# A minibinder against a bacterial DUF1801 domain-containing protein

Target sequence: MPDAEAQLDGFLAKFEPEVAGQARSLLARMRARIAGAQVLVYDNYNALAIGFGPSDKAGAAVLSLAVFPRWVTLCFLQGKGLPDPAGLLKGAGSRVRHIRLDPPERLDMPEVQALISEAMARAEPPFDPAAPQRLIVKSVSAKQRPRRPRRPGG

Starting binder: DEDEEYSYDYESPDGSKLWVVFVSSKEVLEEVKEIFEKIKDIKEIEEKLEKLYDKYPDFEELNTPDYELDKEE

Nothing here was measured, as every structure and every effect on binding is a computed prediction.

## The binder's first and third strands

The first candidate combined S to I at position 7, D to I at 9, Y to L at 53 and L to D at 62. On the binder's first strand, S7 had hydrogen-bonded to target A92 and H98, and D9 to the target backbone from S94 to V96. Y53 had lain against target R145 and R150, and L62 against A66. Predicted affinity worsened sharply, and the starting design remained the reference. No reliable pose emerged. Removing two hydrogen-bonding side chains was a plausible cause, but no single mutation could be blamed.

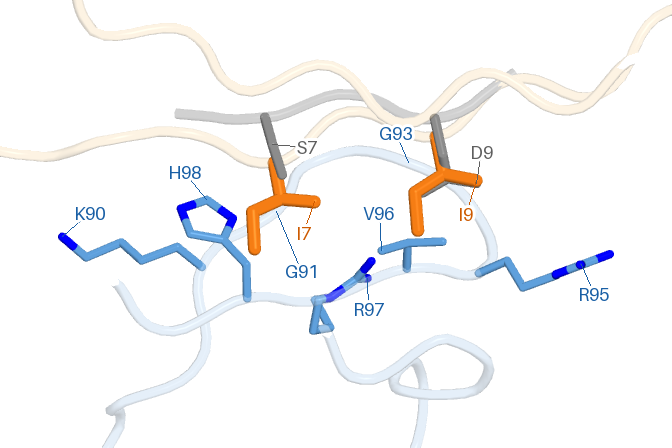
D to I at 9 and S to I at 7 near target G93, V96 and H98, laid onto the earlier pose, with old side chains gray, new ones orange and target residues blue. Throughout, dashed lines are the polar contacts of just the one model drawn; a bond that most other predictions lack is treated as absent in the text.

Next came Y to K at position 8, K to R at 55, N to M at 63 and L to K at 69. Binder Y8 had rested on target A92 and G93, N63 and L69 had grazed target N46 and S139 respectively, and K55 had no lasting partner. Computed affinity fell far below the reference. The pose shifted, and although M63 packed on target N46, K8 and R55 held nothing and K69 only brushed G59. The missing ring at 8 may have contributed.

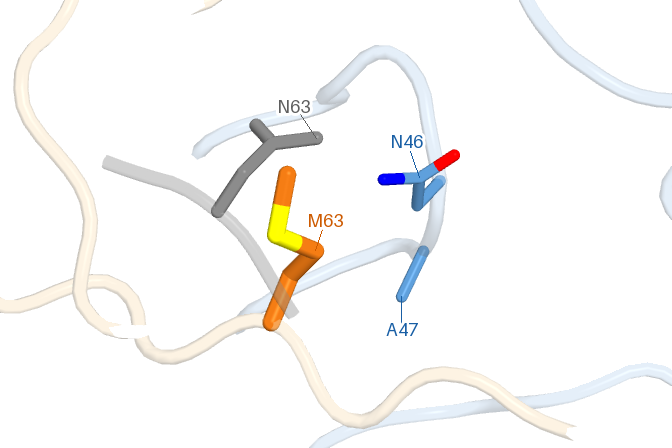
N to M at 63 beside target N46 and A47, with the old binder laid onto the new pose.

D to I at position 66 replaced a third-strand residue that had packed against and hydrogen-bonded to target N44. It was a predicted downgrade. Isoleucine bonded to N44 only through its backbone, and as the binder moved, its E50 lost the salt bridge to target R145. A polar side chain probably suited the neighbouring amide better.

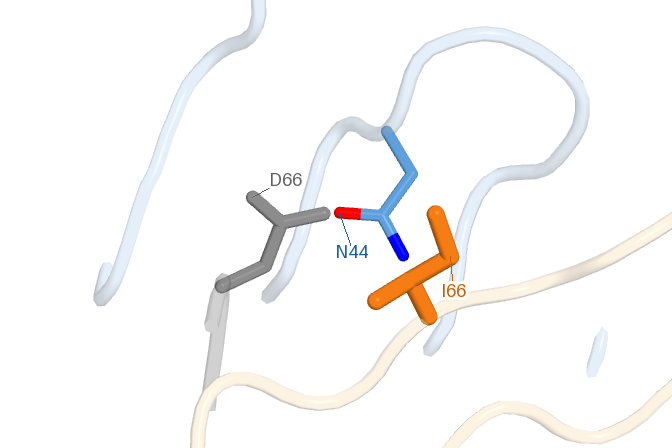
D to I at 66 beside target N44, with the old binder laid onto the new pose.

## The second helix and the following loop

E to D at position 60 shortened a binder loop residue that had packed on target F68. Taken alone, it was predicted to bind less tightly than the reference. D60 paired with target R70 and touched W71, but the pose shifted and binder F22 came away from target C75. The new salt bridge apparently did not pay for the rearrangement.

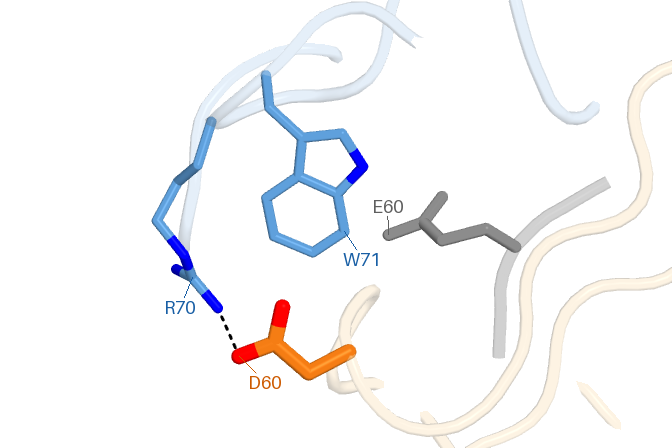
E to D at 60 with target R70 and W71, the old binder laid onto the new pose.

Y to H at position 53 altered the helix residue lying against target R145 and R150. Given this mutation, the binder was expected to bind about as before, and it was not kept. Histidine settled against target Y45, N46 and R145 in a shifted pose. Binder E50 gained a salt bridge to target K143 while binder E5 slipped off its packing with R100, so gains and losses may have cancelled.

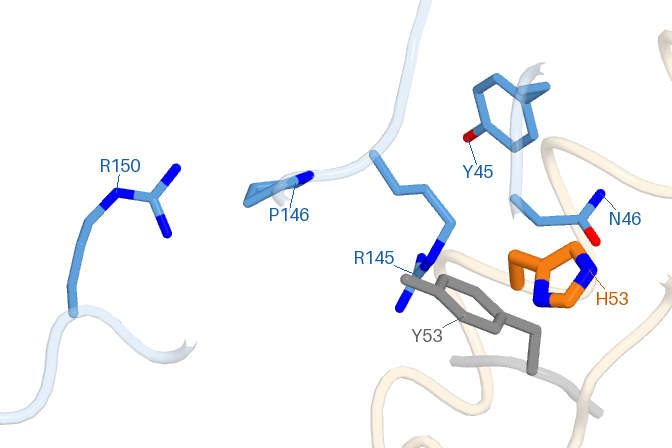
Y to H at 53 among target Y45, N46, R145 and R150.

E to L at position 60 removed the charge from the binder residue on target F68. Against the reference, it likely lost on binding. Leucine packed on target W71, the pose moved, and binder F22 again left target C75. Since aspartate had kept the charge and also fared worse, glutamate's combination of reach and charge seemed the better fit.

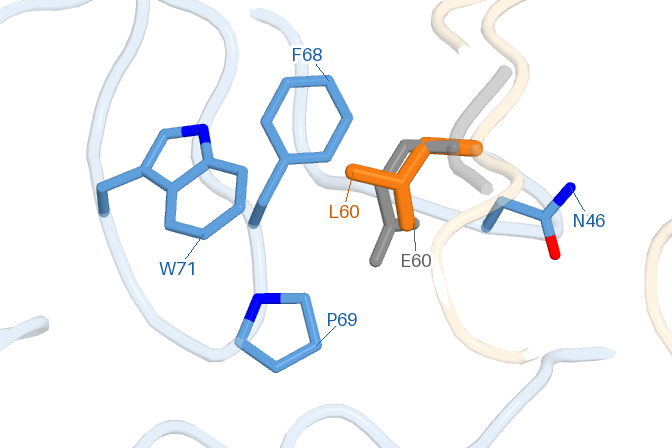
E to L at 60 near target F68, P69 and W71.

## Beside target H98 and R100

E to F at position 5 replaced a binder residue that had packed on target R100 and formed a salt bridge with it. Modelled affinity dropped steeply. The ring lay against target W71 and R100, but it could not pair with the arginine's charge, and the extra packing was apparently a poor substitute.

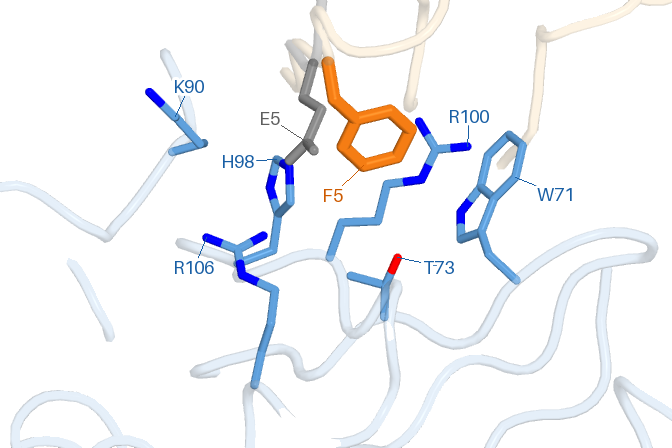
E to F at 5 near target W71, H98 and R100.

E to D at position 5 shortened that same partner of target R100 by one carbon. Predicted affinity improved, and this candidate became the reference. D5 kept the salt bridge and added packing and a hydrogen bond with target H98, while binder Y67 came to rest on target A58. The shorter side chain probably placed its carboxylate where it could serve both histidine and arginine.

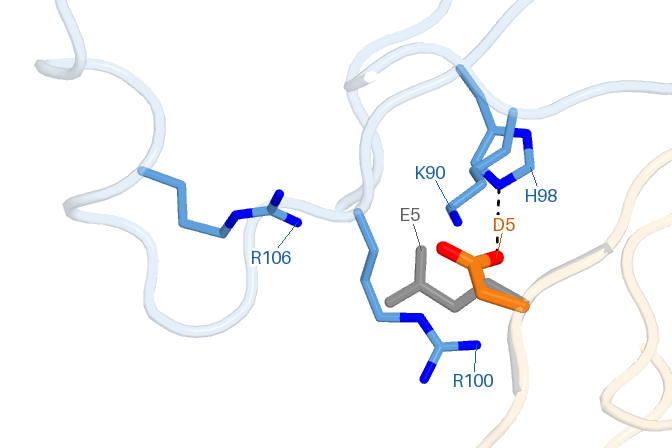
E to D at 5 beside target H98 and R100.

## Around target G93 and R145

F to Y at position 59 added a hydroxyl to a binder loop residue whose backbone had bonded to target R150. This was a large predicted downgrade. Y59 packed on target P69 and R145 and bonded to the backbone of P146, but the pose shifted, costing binder D5 its packing on target R100 and Y8 its packing on G93. The local gain may have come at the expense of the first strand.

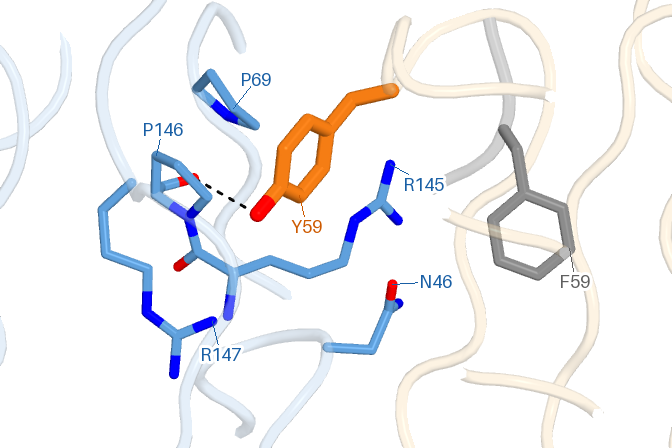
F to Y at 59 among target P69, R145 and P146, with the old binder laid onto the new pose.

Y to F at position 8 took the hydroxyl off the binder ring covering target A92 and G93. By itself, it was expected to bind less tightly than the reference. Phenylalanine covered the same residues, and the only loss was the distant packing of binder E50 on target Y45. The contacts did not explain the result well.

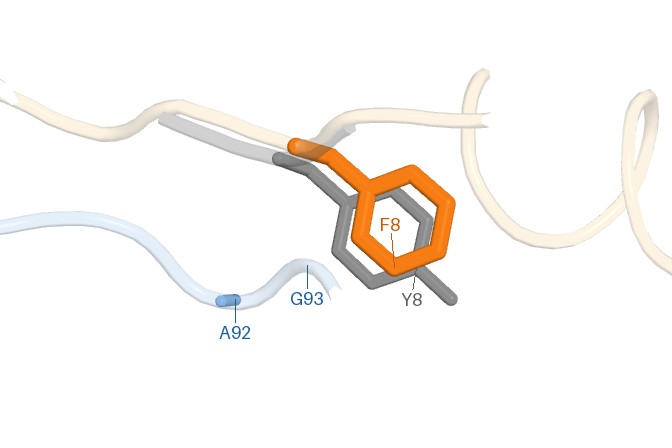
Y to F at 8 over target A92 and G93.

The next candidate carried D to E at position 9, Y to A at 53, L to S at 62 and Y to T at 67. Binder D9 had gripped the target's G93 to V96 loop, Y53 had lain on R145 and R150, L62 had grazed A49, A66 and C75, and Y67 had touched A58. With these mutations, the binder was predicted to bind far worse. It had no dependable pose. Either lengthening the acid or trimming three bulky side chains could have been responsible.

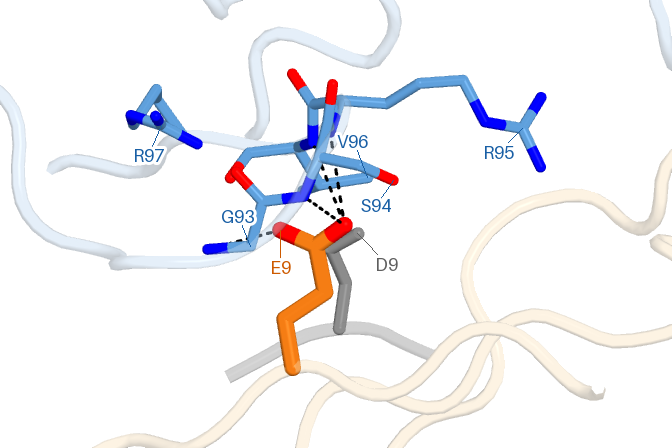
D to E at 9 beside the target segment from G93 to R97.

E to H at position 50 replaced a binder helix residue that had hydrogen-bonded to and packed on target Y45 and formed a salt bridge with R145. Against the reference, it likely lost by a wide margin. Histidine kept only the packing, and in the shifted pose binder Y53 and Y56 let go of target R150. This basic patch probably needed an acid opposite it.

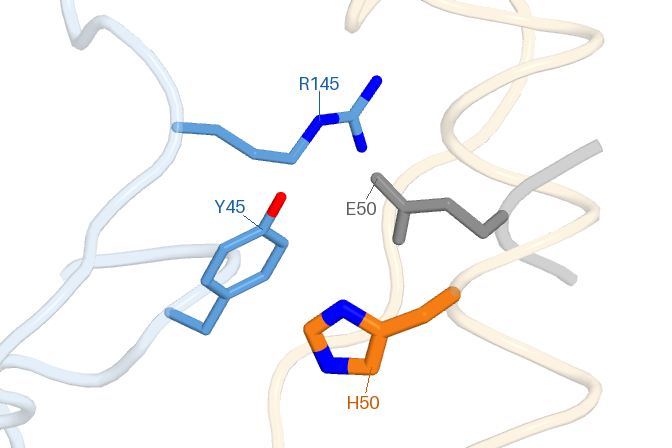
E to H at 50 beside target Y45 and R145.

D to S at position 9 put a smaller, neutral residue where the binder had bonded to the backbone of target S94, R95 and V96. Computed affinity worsened. Serine kept those bonds and also reached target A92, but the pose moved and binder E50 lost its polar links to target Y45 and R145. A hydroxyl could apparently satisfy the loop without holding the binder in the same position.

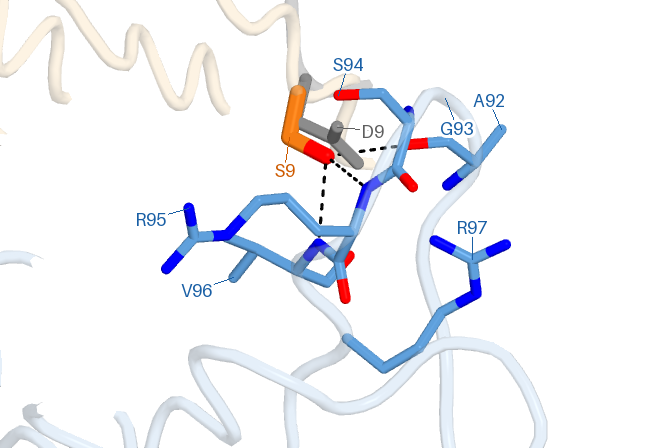
D to S at 9 against the target segment from A92 to R97.

S to Y at position 7 enlarged the binder residue that had paired backbone to backbone with target A92 and hydrogen-bonded to H98. Predicted affinity ended far below the reference. Tyrosine packed on target K90, G91 and H98 but made neither bond, and binder D5 lost its hold on H98. The ring was probably too large for so close a pairing.

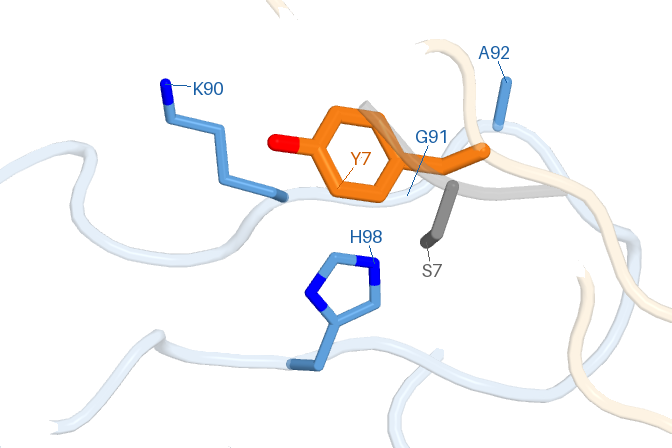
S to Y at 7 near target K90, G91, A92 and H98.

## Across the binder's strands

Another candidate joined Y to H at position 53, F to Y at 59, P to I at 65 and Y to F at 67. Binder Y53 had touched target R145 and R150, the F59 backbone had bonded to R150, Y67 had rested on A58, and P65 had no steady partner. The set was a predicted upgrade and became the reference.

In a shifted pose, binder I65 packed on target A49, A66 and F68, and F67 on Y42, A49, S64 and L77. H53 hydrogen-bonded to target R145, and Y59 lay against P69, R145 and P149, although D5 lost its salt bridge to R100. Singly, H53 had been neutral and Y59 strongly unfavorable, which made the new hydrophobic packing an attractive explanation. Neither I65 nor F67 was tried alone, however, so the credit belonged to the combination.

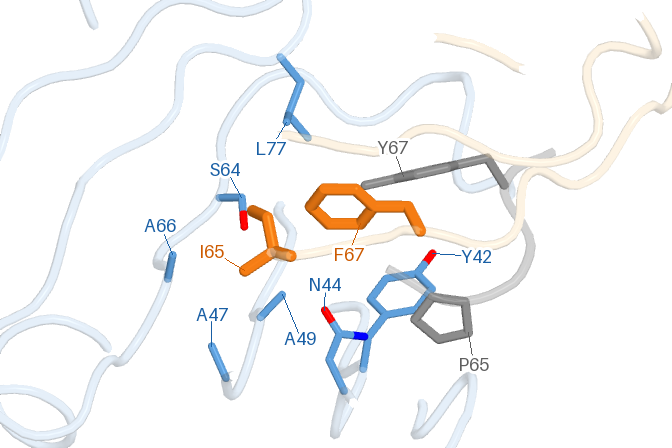
Y to F at 67 and P to I at 65 among target Y42, A49, S64, A66 and L77, with the old binder laid onto the new pose.

F to Y at position 22 added a hydroxyl to the binder's second-strand ring, which had packed on target F68, T73, C75 and H98. On its own, it was predicted to bind less tightly than the reference. Tyrosine retained only H98, which binder D5 no longer touched. The hydroxyl probably fitted poorly on this largely nonpolar surface.

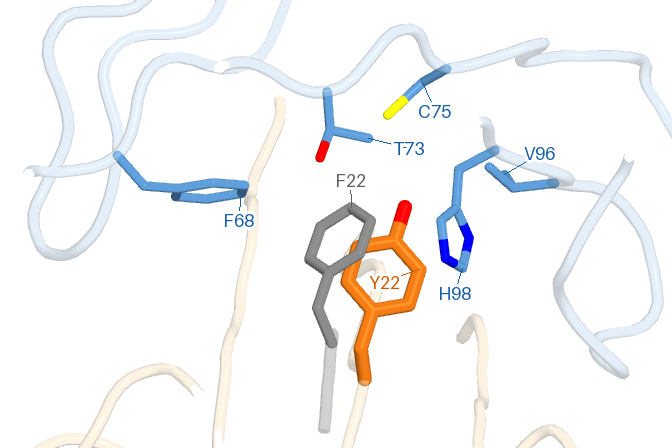
F to Y at 22 near target F68, T73, C75 and H98.

Then came D to Q at position 5, Y to Q at 56, P to W at 57 and N to L at 63. Binder D5 had hydrogen-bonded to target H98, Y56 had brushed R145, the P57 backbone had bonded to R145, and N63 had bonded to N46 and packed on F68. So changed, the binder was expected to bind much worse. Q5 reached target W71 and T73, Q56 and W57 found no stable partners, and L63 kept packing without the hydrogen bond. The lost polar contacts may have mattered, but their shares could not be separated.

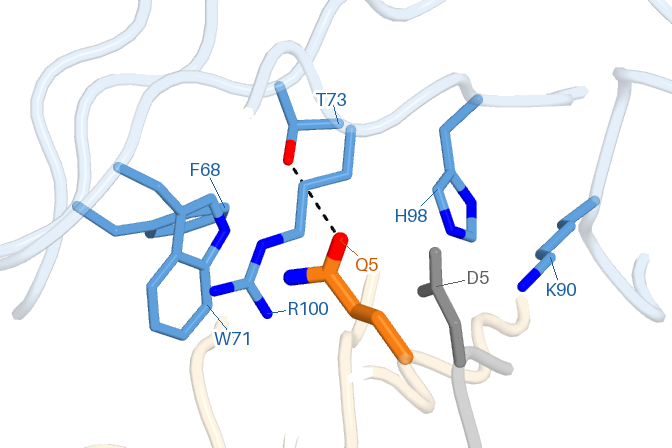
D to Q at 5 near target W71, T73, H98 and R100.

N to F at position 63 changed only the binder's amide partner of target N46, which also touched F68. Against the reference, it likely lost heavily. Phenylalanine packed on target N46, F68 and P69 but gave up the hydrogen bond, and binder H53 came off N46. A small polar residue seemed preferable here, consistent with the earlier mixed candidates carrying methionine or leucine.

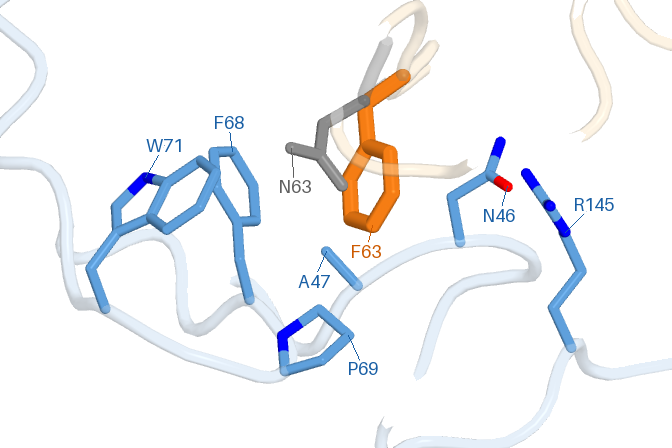
N to F at 63 among target N46, F68 and P69.

D to F at position 9 replaced the binder acid that had packed along target G93, R95 and V96 and bonded to the backbone of the latter two. Predicted affinity worsened greatly. The ring touched R95 and V96 without hydrogen-bonding, and binder D5 and S7 both lost their bonds to target H98. Together with the milder loss for serine, this suggested that the loop needed a compact hydrogen-bonding partner.

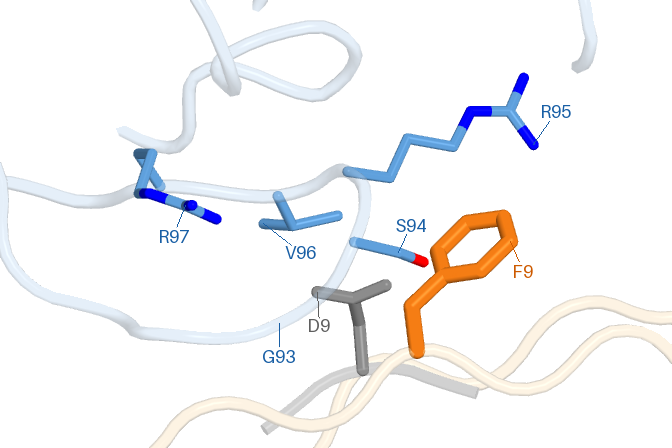
D to F at 9 beside the target segment from G93 to R97.

## What the target wants

The best design, predicted with a confident interface and better binding than the start, carried E to D at position 5, Y to H at 53, F to Y at 59, P to I at 65 and Y to F at 67.

Final binder: DEDEDYSYDYESPDGSKLWVVFVSSKEVLEEVKEIFEKIKDIKEIEEKLEKLHDKYPDYEELNTIDFELDKEE

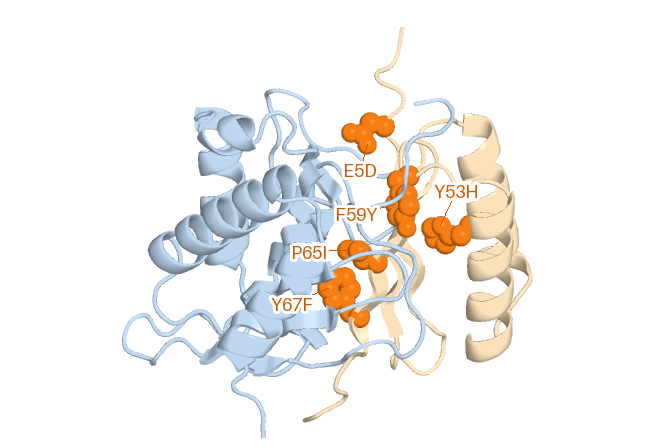
The final complex, with the target pale blue, the binder pale orange and side chains that differ from the start as orange spheres.

Along the target's A92 to H98 stretch, the predictions favored small polar binder residues: aspartate at 5, serine at 7 and aspartate at 9, with tyrosine at 8 covering A92 and G93. On the target's sheet they favored nonpolar packing, from binder F22 over F68 and C75 and, as part of a combination, from I65 and F67 around A49. Opposite target N44 and N46, binder D66 and N63 were preferred to hydrophobic replacements. Glutamate was favored at 50, facing target Y45 and K143, and at 60, which ended beside W71 and R100.

The predictions argued against aromatic rings at binder positions 5, 7, 9 and 63, a hydroxyl on the ring at 22, and histidine in place of the acid at 50. They supported H53 and Y59 only in company with I65 and F67. New local contacts often came with losses elsewhere, so the favored mutations were those that suited the pose as a whole.